The target is a bacterial response regulator.

Target sequence: MTPKKVLIIDDEVDLVETIRFPLELEGFRVLAAYNGEEGLSQARNEHPDLILLDLMLPKLDGYKVCRLLKFDERYKHIPIFMLTAKTQEKDKILGKETGADEYFTKPFDIDELIAKIKSNLSI

Starting nanobody, numbered sequentially along the chain: QLQLVESGGGLVQAGGSLRLSCTASGSTRYMGWFRQGPGKEREFVAVIDVGSGSTYYVDSVKGRFTISRDNAKNTLYLQMNSLKSEDTAVYYCAAIPKEPGAFILYWGKGTRVTVSS

Predicted structure:
């Protein structure tokens, strides 16, 4: 049985490692990337089942990462959940326009995040 | 606001052992240890789910470090065995409060561990 893979793309290393633990306790394999370029590369090469994506990333921002994946036939099937401190309506609209599947604001409820991941992955 | 106070750091020879402690001022859901070596980024070491007792470690410390908790004392421990020079770092206690609705990480001030060859 192969565990579902979740790629976290967020430059806040401490937050990434803190999210890793509850996900791994739930049986997920967790991959991490700390900037947009690394995140995009891992999304393409590691075949994650779902991506948690921060909008404010160094090198390549999260909106561009999401757009590059969702507008590519090879990768558009990968669910992308935005995790961000940006709370304004314009940011949520832009997230939806780039094709994100869900949008969570920081700070978030980890149980709600995990439940939504499981629901999206039919598990 | 959750407060975390570390203790137990010091100077130890390679191959030696040291136990770190961290006392939390309130209820926690997850507690863990991070460390920052000279000139390096802070890195994850280990974490425990306070309720279930489940643990997770970074690969570089598996088999050498043990994270544990005394619930009666509201105290987190890190038993560090077979210490190596690369374990030299400031070790930080970290925790997420038990309070529902927010995933926020609180930090202690750190305790210094120096492993001499």
């Amino acid at each position: 049985m192969t565990p579902k893979k979740v790629l976290i793309i967020d430059d806040e290393v401490d937050l990434v490692e803190t999210i890793r633990f509850p996900l791994e306790l739930e049986g997920f394999r967790v991959l991490a990337a700390y900037n947009g370029e690394e995140g995009l590369s891992q999304a393409r090469n590691e075949h994650p089942d779902l991506i948690l994506l921060d909008l404010m990333l160094p090198k390549l921002d999260g909106y561009k990462v999401c757009r590059l994946l969702k507008f590519d036939e090879r990768y558009k099937h990968i669910p992308i959940f935005m995790l961000t401190a940006k709370t304004q309506e314009k940011d949520k609209i832009l997230g939806k326009e780039t094709g994100a599947d869900e949008y969570f604001t920081k700070p978030f409820d980890i149980d709600e995040l995990i439940a939504k991941i499981k629901s999206n992955l039919s598990i | 606001q959750l407060q975390l106070v570390e203790s137990g750091g010091g100077l130890v020879q390679a191959g030696g052992s040291l136990r770190l402690s961290c006392t939390a001022s309130g209820s926690t859901r997850y507690m863990g240890w991070f460390r920052q070596g000279p000139g390096k980024e802070r890195e994850f070491v280990a974490v425990i789910d306070v309720g279930s007792g489940s643990t997770y470690y970074v690969d570089s410390v598996k088999g050498r470090f043990t994270i544990s908790r005394d619930n009666a004392k509201n105290t987190l421990y890190l038993q560090m065995n077979s210490l190596k020079s690369e374990d030299t770092a400031v070790y930080y206690c970290a925790a997420i409060p038990k309070e529902p609705g927010a995933f926020i990480l609180y930090w202690g001030k750190g305790t210094r561990v120096t492993v001499s060859s």

All structures and binding outcomes here are computer predictions, not measurements.

Q: Flanking the binder's CDR2 loop, Val47 touches target Phe21, and Tyr56 touches target Phe21 and Glu24. In CDR3, Phe103 rests against target Thr18, Pro22, Phe108 and Ile110, with a backbone hydrogen bond to Phe108. Is p.Val47Phe + p.Tyr56Ala + p.Phe103Gln likely to strengthen binding?

A: Yes, predicted binding improves, and this mutant becomes the parent sequence. Phe47 reaches target Phe21 and Leu25, while Ala56 only grazes Leu25. Gln103 contacts target Ile110 and hydrogen-bonds to its backbone. Fuller coverage of the nonpolar Phe21 and Leu25 patch may help, but no single mutation can be credited.

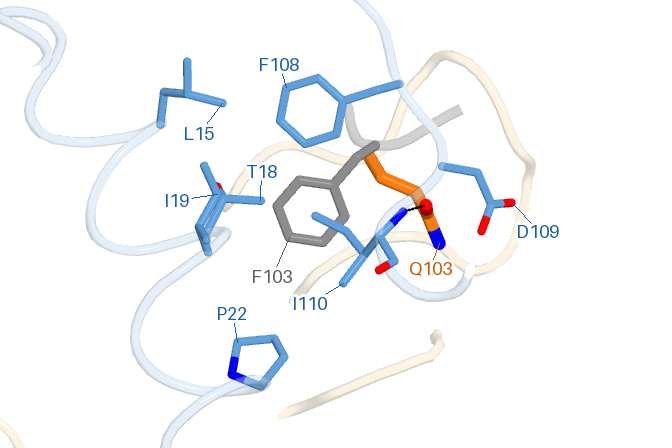
The p.Phe103Gln site, with the old side chain gray, the new one orange and target residues, including Thr18, Phe108 and Ile110, blue. Only one of the repeated predictions is pictured each time, with dashes for its possible hydrogen bonds; the discussion ignores those that don't recur across predictions.

Q: Binder Arg29, in CDR1, forms a salt bridge with target Asp111. True or false: the p.Arg29Trp mutant is predicted to bind less tightly than the parent sequence.

A: True, far less tightly, so the parent sequence stays. No reliable binding pose emerges. Tryptophan is bulky and uncharged, and losing the salt bridge probably removes an anchor.

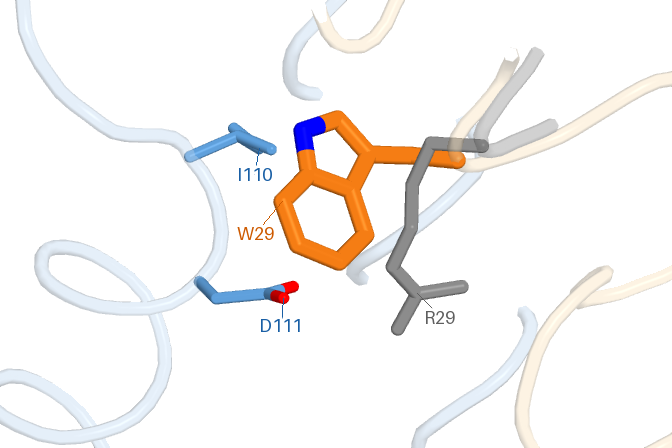
Binder p.Arg29Trp beside target Ile110 and Asp111.

Q: Binder Arg29 pairs with target Asp111, its neighbor Tyr30 touches target Pro22 and Leu25, and Ile96 in CDR3 touches target Thr18 and Pro22. Could you tell me how predicted binding shifts, if at all, with p.Arg29Asp + p.Tyr30Val + p.Ile96Leu?

A: It shifts sharply downward, and the mutations are dropped. The binder cannot be placed with confidence. Aspartate may repel target Asp111, and valine offers less surface than tyrosine, but the three effects cannot be separated here.

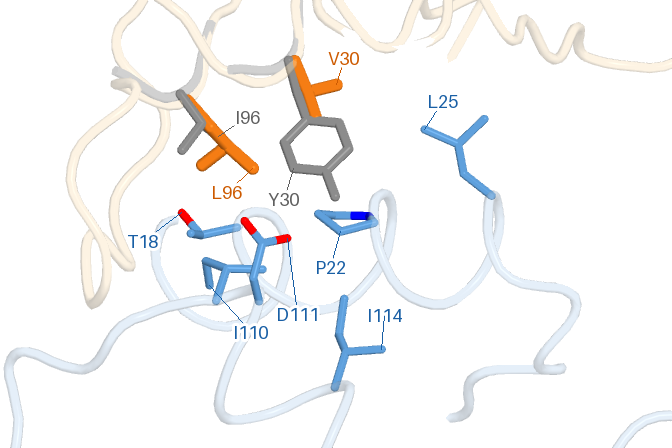
Binder p.Tyr30Val + p.Ile96Leu, overlaid on the parent pose, near target Thr18, Pro22, Leu25 and Ile110.

Q: Binder Gln103 lies against target Ile110 and hydrogen-bonds to its backbone. Up, down, or flat: predicted binding after p.Gln103Phe?

A: Up, by a large margin, making this the parent sequence. The restored phenylalanine contacts target Thr18, Ile19, Pro22, Phe108 and Ile110 and regains the backbone hydrogen bond with Phe108. Its ring probably suits this largely nonpolar pocket better than a polar amide, outweighing a lost backbone hydrogen bond between binder Leu105 and target Thr18. Only p.Val47Phe + p.Tyr56Ala now differ from the start, so they are favorable as a pair.

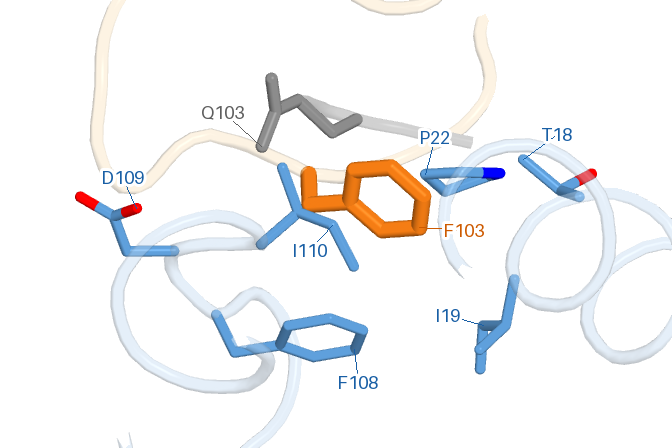
Binder p.Gln103Phe among target Thr18, Ile19, Pro22, Phe108 and Ile110.

Q: Binder Tyr30 now rests on the target's helical residues Phe21 and Pro22. Is p.Tyr30Trp likely to strengthen binding?

A: No, it is predicted to weaken binding greatly and is not kept. The modelled complex is too uncertain to assign contacts. Tryptophan is also aromatic, but its larger double ring may fit poorly where tyrosine sits.

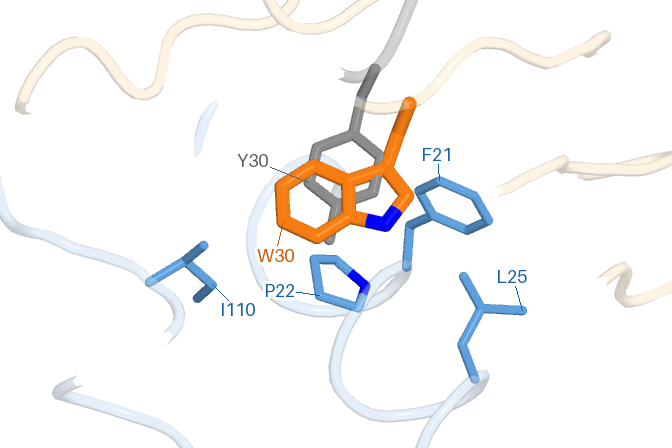
Binder p.Tyr30Trp with target Phe21, Pro22, Leu25 and Ile110.

Q: True or false: p.Tyr30Pro, replacing the same binder ring that meets target Phe21 and Pro22, gives weaker predicted binding than the parent sequence.

A: True, much weaker, and Tyr30 stays. No dependable pose is found. Proline lacks the broad aromatic face and constrains the backbone. Together with the tryptophan result, this suggests that the site depends on tyrosine's particular size and shape.

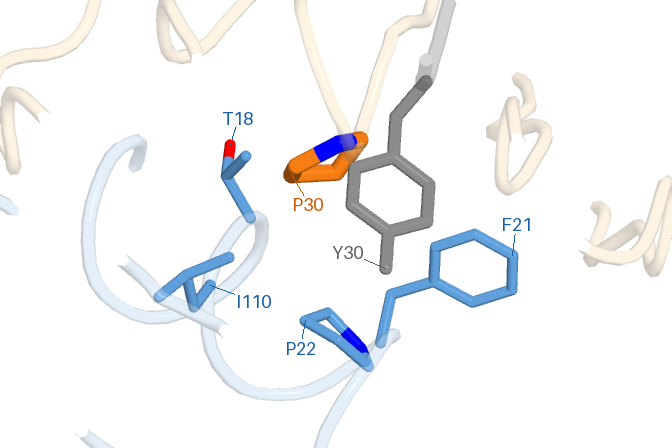
Binder p.Tyr30Pro with target Thr18, Phe21, Pro22 and Ile110.

Q: Binder Asp49, in CDR2, touches target Phe21 and Leu25. In CDR3, Gly101 skims the target loop from Pro107 to Asp109, and Phe103 fills the pocket of target Thr18, Ile19, Pro22, Phe108 and Ile110. How does predicted binding shift, if at all, with p.Asp49Arg + p.Gly101Leu + p.Phe103Met?

A: It shifts far downward, leaving the parent sequence unchanged. The binder moves: its Arg49 pairs with target Asp111, its Arg29 gains a salt bridge to target Asp109, and its Tyr30 leaves target Phe21 for Ile110 and Asp111. Leu101 still only skims the loop. Met103 touches target Thr18, Pro107, Phe108 and Ile110 but lacks the backbone hydrogen bond. The new salt bridges apparently cannot make up for the disturbed packing, though no one mutation can be blamed.

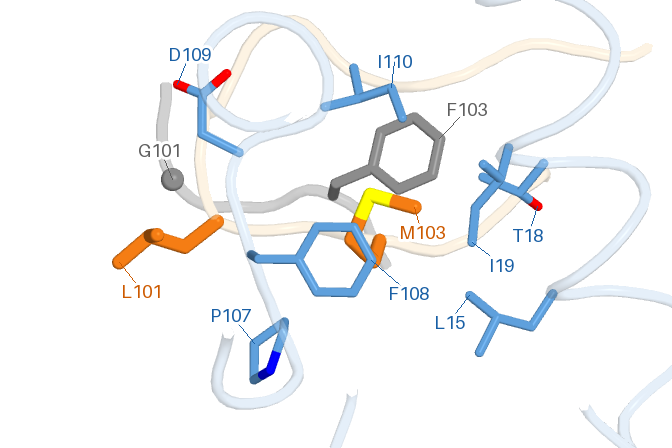
Binder p.Gly101Leu + p.Phe103Met near target Thr18, Ile19 and Pro107 through Ile110.

Q: Binder Tyr30 contacts target Phe21 and Pro22, binder Phe47 contacts target Thr18 and Phe21, and Leu105 in CDR3 also meets Thr18. Up, down, or flat: predicted binding after p.Tyr30Thr + p.Phe47Pro + p.Leu105Val?

A: Down, steeply, and the mutant is set aside. The binder docks differently, with all three new residues against target Leu25. Thr30 also hydrogen-bonds to that residue's backbone, and Val105 touches target Pro22. Removing two aromatic rings and shortening the leucine plausibly dismantles the surface that matched the target helix.

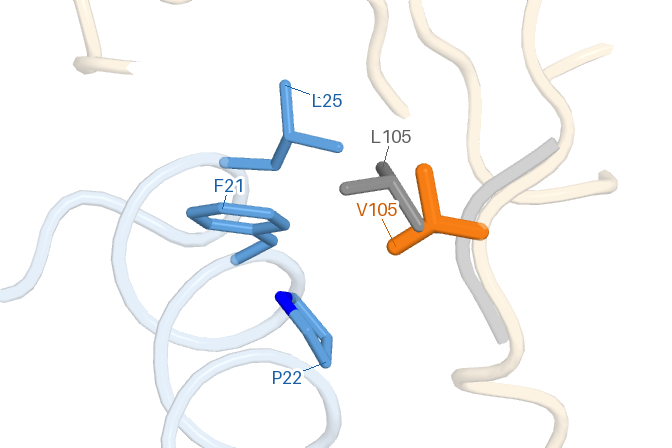
Binder p.Leu105Val, with the parent overlaid on the mutant's pose, beside target Phe21, Pro22 and Leu25.

Q: Binder Arg29 offers a positive charge to target Asp111. Is p.Arg29Asn likely to strengthen binding?

A: No, predicted binding is far weaker, so Arg29 remains. The mutant has no trustworthy placement. Asparagine can form hydrogen bonds but is short and neutral, which suggests that polarity cannot replace arginine's reach and charge.

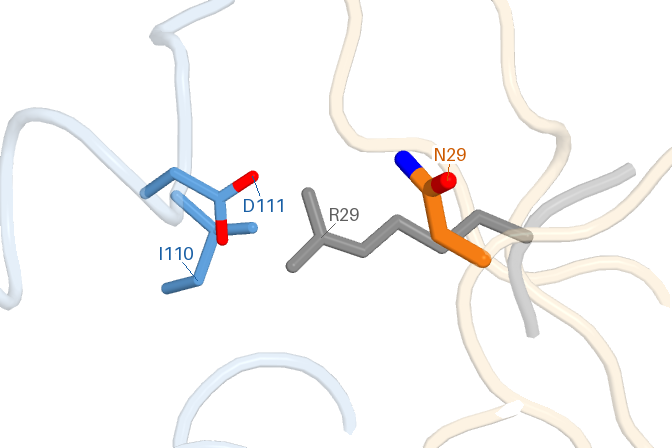
Binder p.Arg29Asn next to target Ile110 and Asp111.

Q: Binder Asp49 sits against target Phe21 and Leu25. True or false: the p.Asp49Gly mutant is expected to bind less tightly than the parent sequence.

A: True, by a wide margin, and it is discarded. Gly49 makes no consistent contact with the target. Even a charged side chain can supply packing surface, and glycine probably gives that up while making CDR2 more flexible.

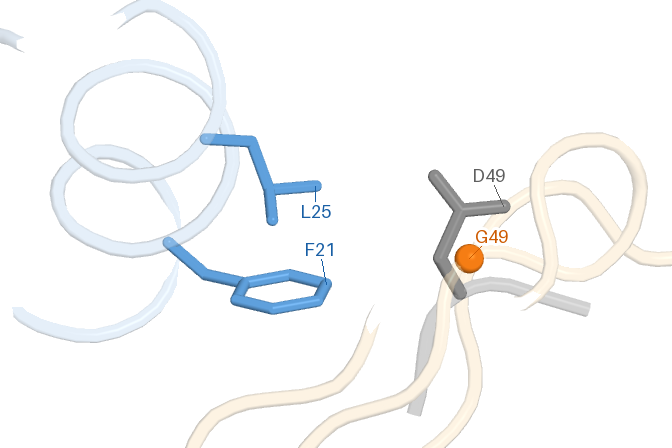
Binder p.Asp49Gly with target Phe21 and Leu25.

Q: Binder Leu105 leans on target Thr18. Can you say how predicted binding shifts, if at all, with p.Leu105Val alone?

A: It shifts downward, and Leu105 is retained. Val105 still touches target Thr18, but binder Ile96 loses its contact with that residue while binder Phe34 gains one. The shorter, beta-branched valine may rearrange the packing into a less snug fit.

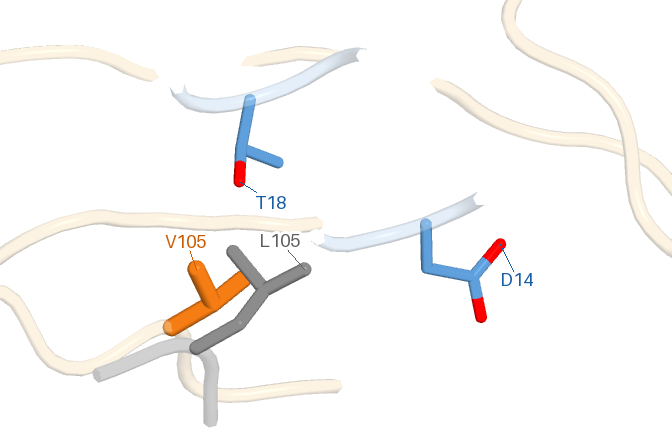
Binder p.Leu105Val near target Asp14 and Thr18.

Q: Binder Phe47 lies against target Thr18 and Phe21. Up, down, or flat: predicted binding after p.Phe47Tyr?

A: Far down, so the parent sequence stands. No convincing pose is obtained. Tyrosine adds only a hydroxyl, which may crowd this spot or become buried without a hydrogen-bond partner.

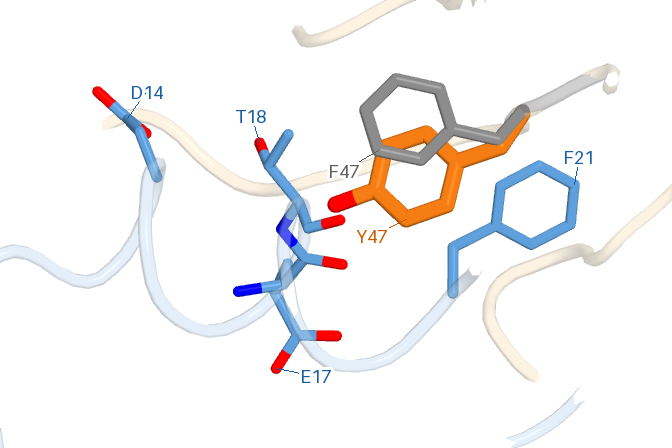
Binder p.Phe47Tyr, overlaid on the parent pose, with target Asp14, Glu17, Thr18 and Phe21.

Q: Binder Ile48 grazes target Phe21, binder Ala102 lightly brushes target Pro107 and Phe108, and binder Leu105 contacts target Thr18. Is p.Ile48Phe + p.Ala102Trp + p.Leu105Ser likely to strengthen binding?

A: No, a large loss is predicted, and none of the mutations is kept. The pose is too uncertain for contacts to explain why. Serine may forfeit leucine's nonpolar packing, or the two bulky aromatics may distort their loops.

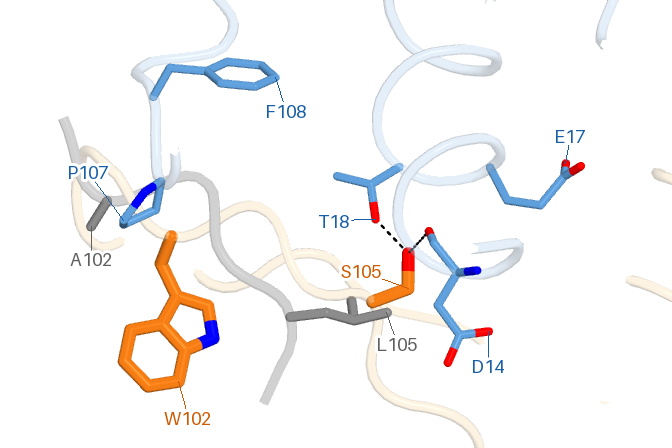
Binder p.Ala102Trp + p.Leu105Ser with target Asp14, Glu17, Thr18, Pro107 and Phe108.

Q: True or false: p.Arg29Asp alone, replacing the binder's salt-bridge partner for target Asp111, gives looser predicted binding than the parent sequence.

A: True, far looser, and the mutant is dropped. The binder again lacks a reliable pose. Charge reversal is thus sufficient for a large predicted loss. Repulsion may contribute, but neutral tryptophan and asparagine also fare badly, so the missing salt bridge is the likeliest shared cause.

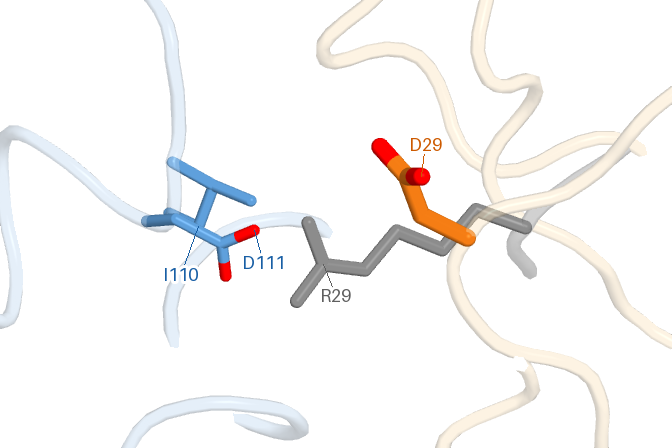
Binder p.Arg29Asp alongside target Ile110 and Asp111.

Q: Binder Ala56 now touches target Phe21. Could you tell me how predicted binding shifts, if at all, with p.Ala56Phe?

A: It shifts strongly downward, and Ala56 stays. Phe56 reaches target Arg20 as well as Phe21, but binder Phe103 loses its contact with target Pro22. Bulk at position 56 may nudge the binder out of its preferred seating, consistent with the gain from the pair that removes Tyr56.

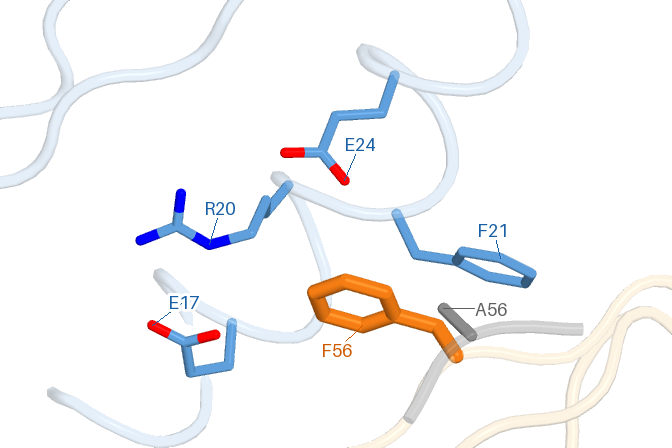
Binder p.Ala56Phe with target Glu17, Arg20, Phe21 and Glu24.

Q: Binder Gly101 makes only glancing contact with target Pro107, Phe108 and Asp109. Up, down, or flat: predicted binding after p.Gly101Lys?

A: Up, and this mutant becomes the parent sequence. Lys101 lies along target Asp109 and forms salt bridges with both Asp109 and Asp111, while binder Ala102 settles against target Pro107. A long, flexible, positively charged side chain probably suits this acidic patch, which glycine has no means of pairing with.

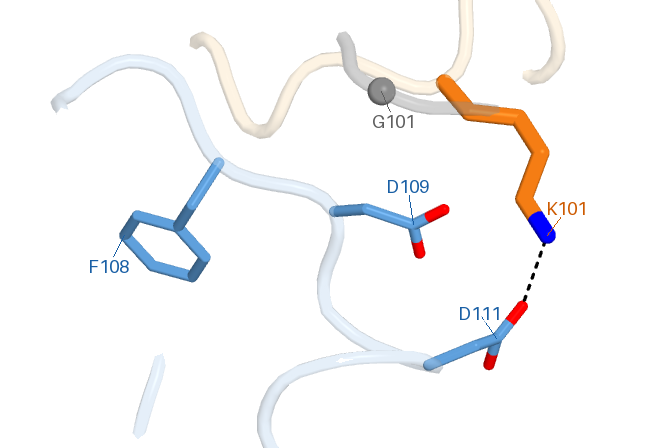
Binder p.Gly101Lys with target Phe108, Asp109 and Asp111.

Q: Binder Ala102 now rests on target Pro107. Is p.Ala102Gln likely to strengthen binding?

A: No, it is predicted to be about neutral, and the parent sequence keeps alanine. Gln102 touches the same proline and finds no new partner, so its extra length and amide seem to add little.

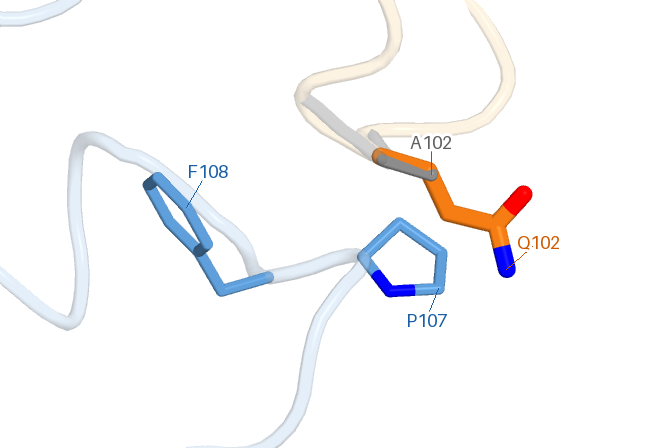
Binder p.Ala102Gln beside target Pro107 and Phe108.

The best design overall carries p.Val47Phe + p.Tyr56Ala + p.Gly101Lys. Its interface is modelled with confidence, and its predicted binding is far better than that of the starting nanobody.

Final sequence: QLQLVESGGGLVQAGGSLRLSCTASGSTRYMGWFRQGPGKEREFVAFIDVGSGSTAYVDSVKGRFTISRDNAKNTLYLQMNSLKSEDTAVYYCAAIPKEPKAFILYWGKGTRVTVSS

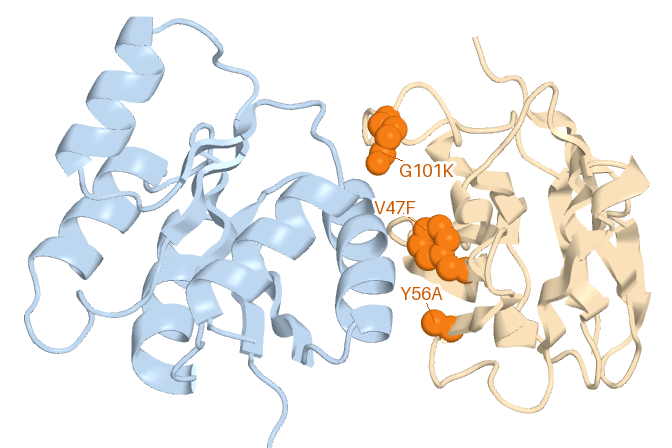
The whole final complex, with the target pale blue, the binder pale orange and the side chains that differ from the start as orange spheres.

The predictions favor a binder that covers the target's helical face around Thr18, Phe21, Pro22 and Leu25 with closely fitting side chains. On the binder, that means tyrosine at 30, phenylalanine at 47 paired with a small residue at 56, the packing surface of Asp49, and leucine at 105. Binder Phe103 suits the adjoining nonpolar pocket by target Ile19, Phe108 and Ile110, where it also makes a backbone hydrogen bond to Phe108.

Around this core, the predictions favor long, positive side chains facing the target's acids: binder Arg29 at target Asp111, and binder Lys101 at target Asp109 and Asp111. Binder Arg42 also pairs with target Asp14, although no mutant tests it. Binder position 102 accepts either alanine or glutamine.

The changes to avoid in the binder are removing the positive charge at 29, reshaping the rings at 30, 47 or 103, trimming 49 or 105, and adding aromatic bulk at 56. New contacts appear to help most when they leave the existing pose intact.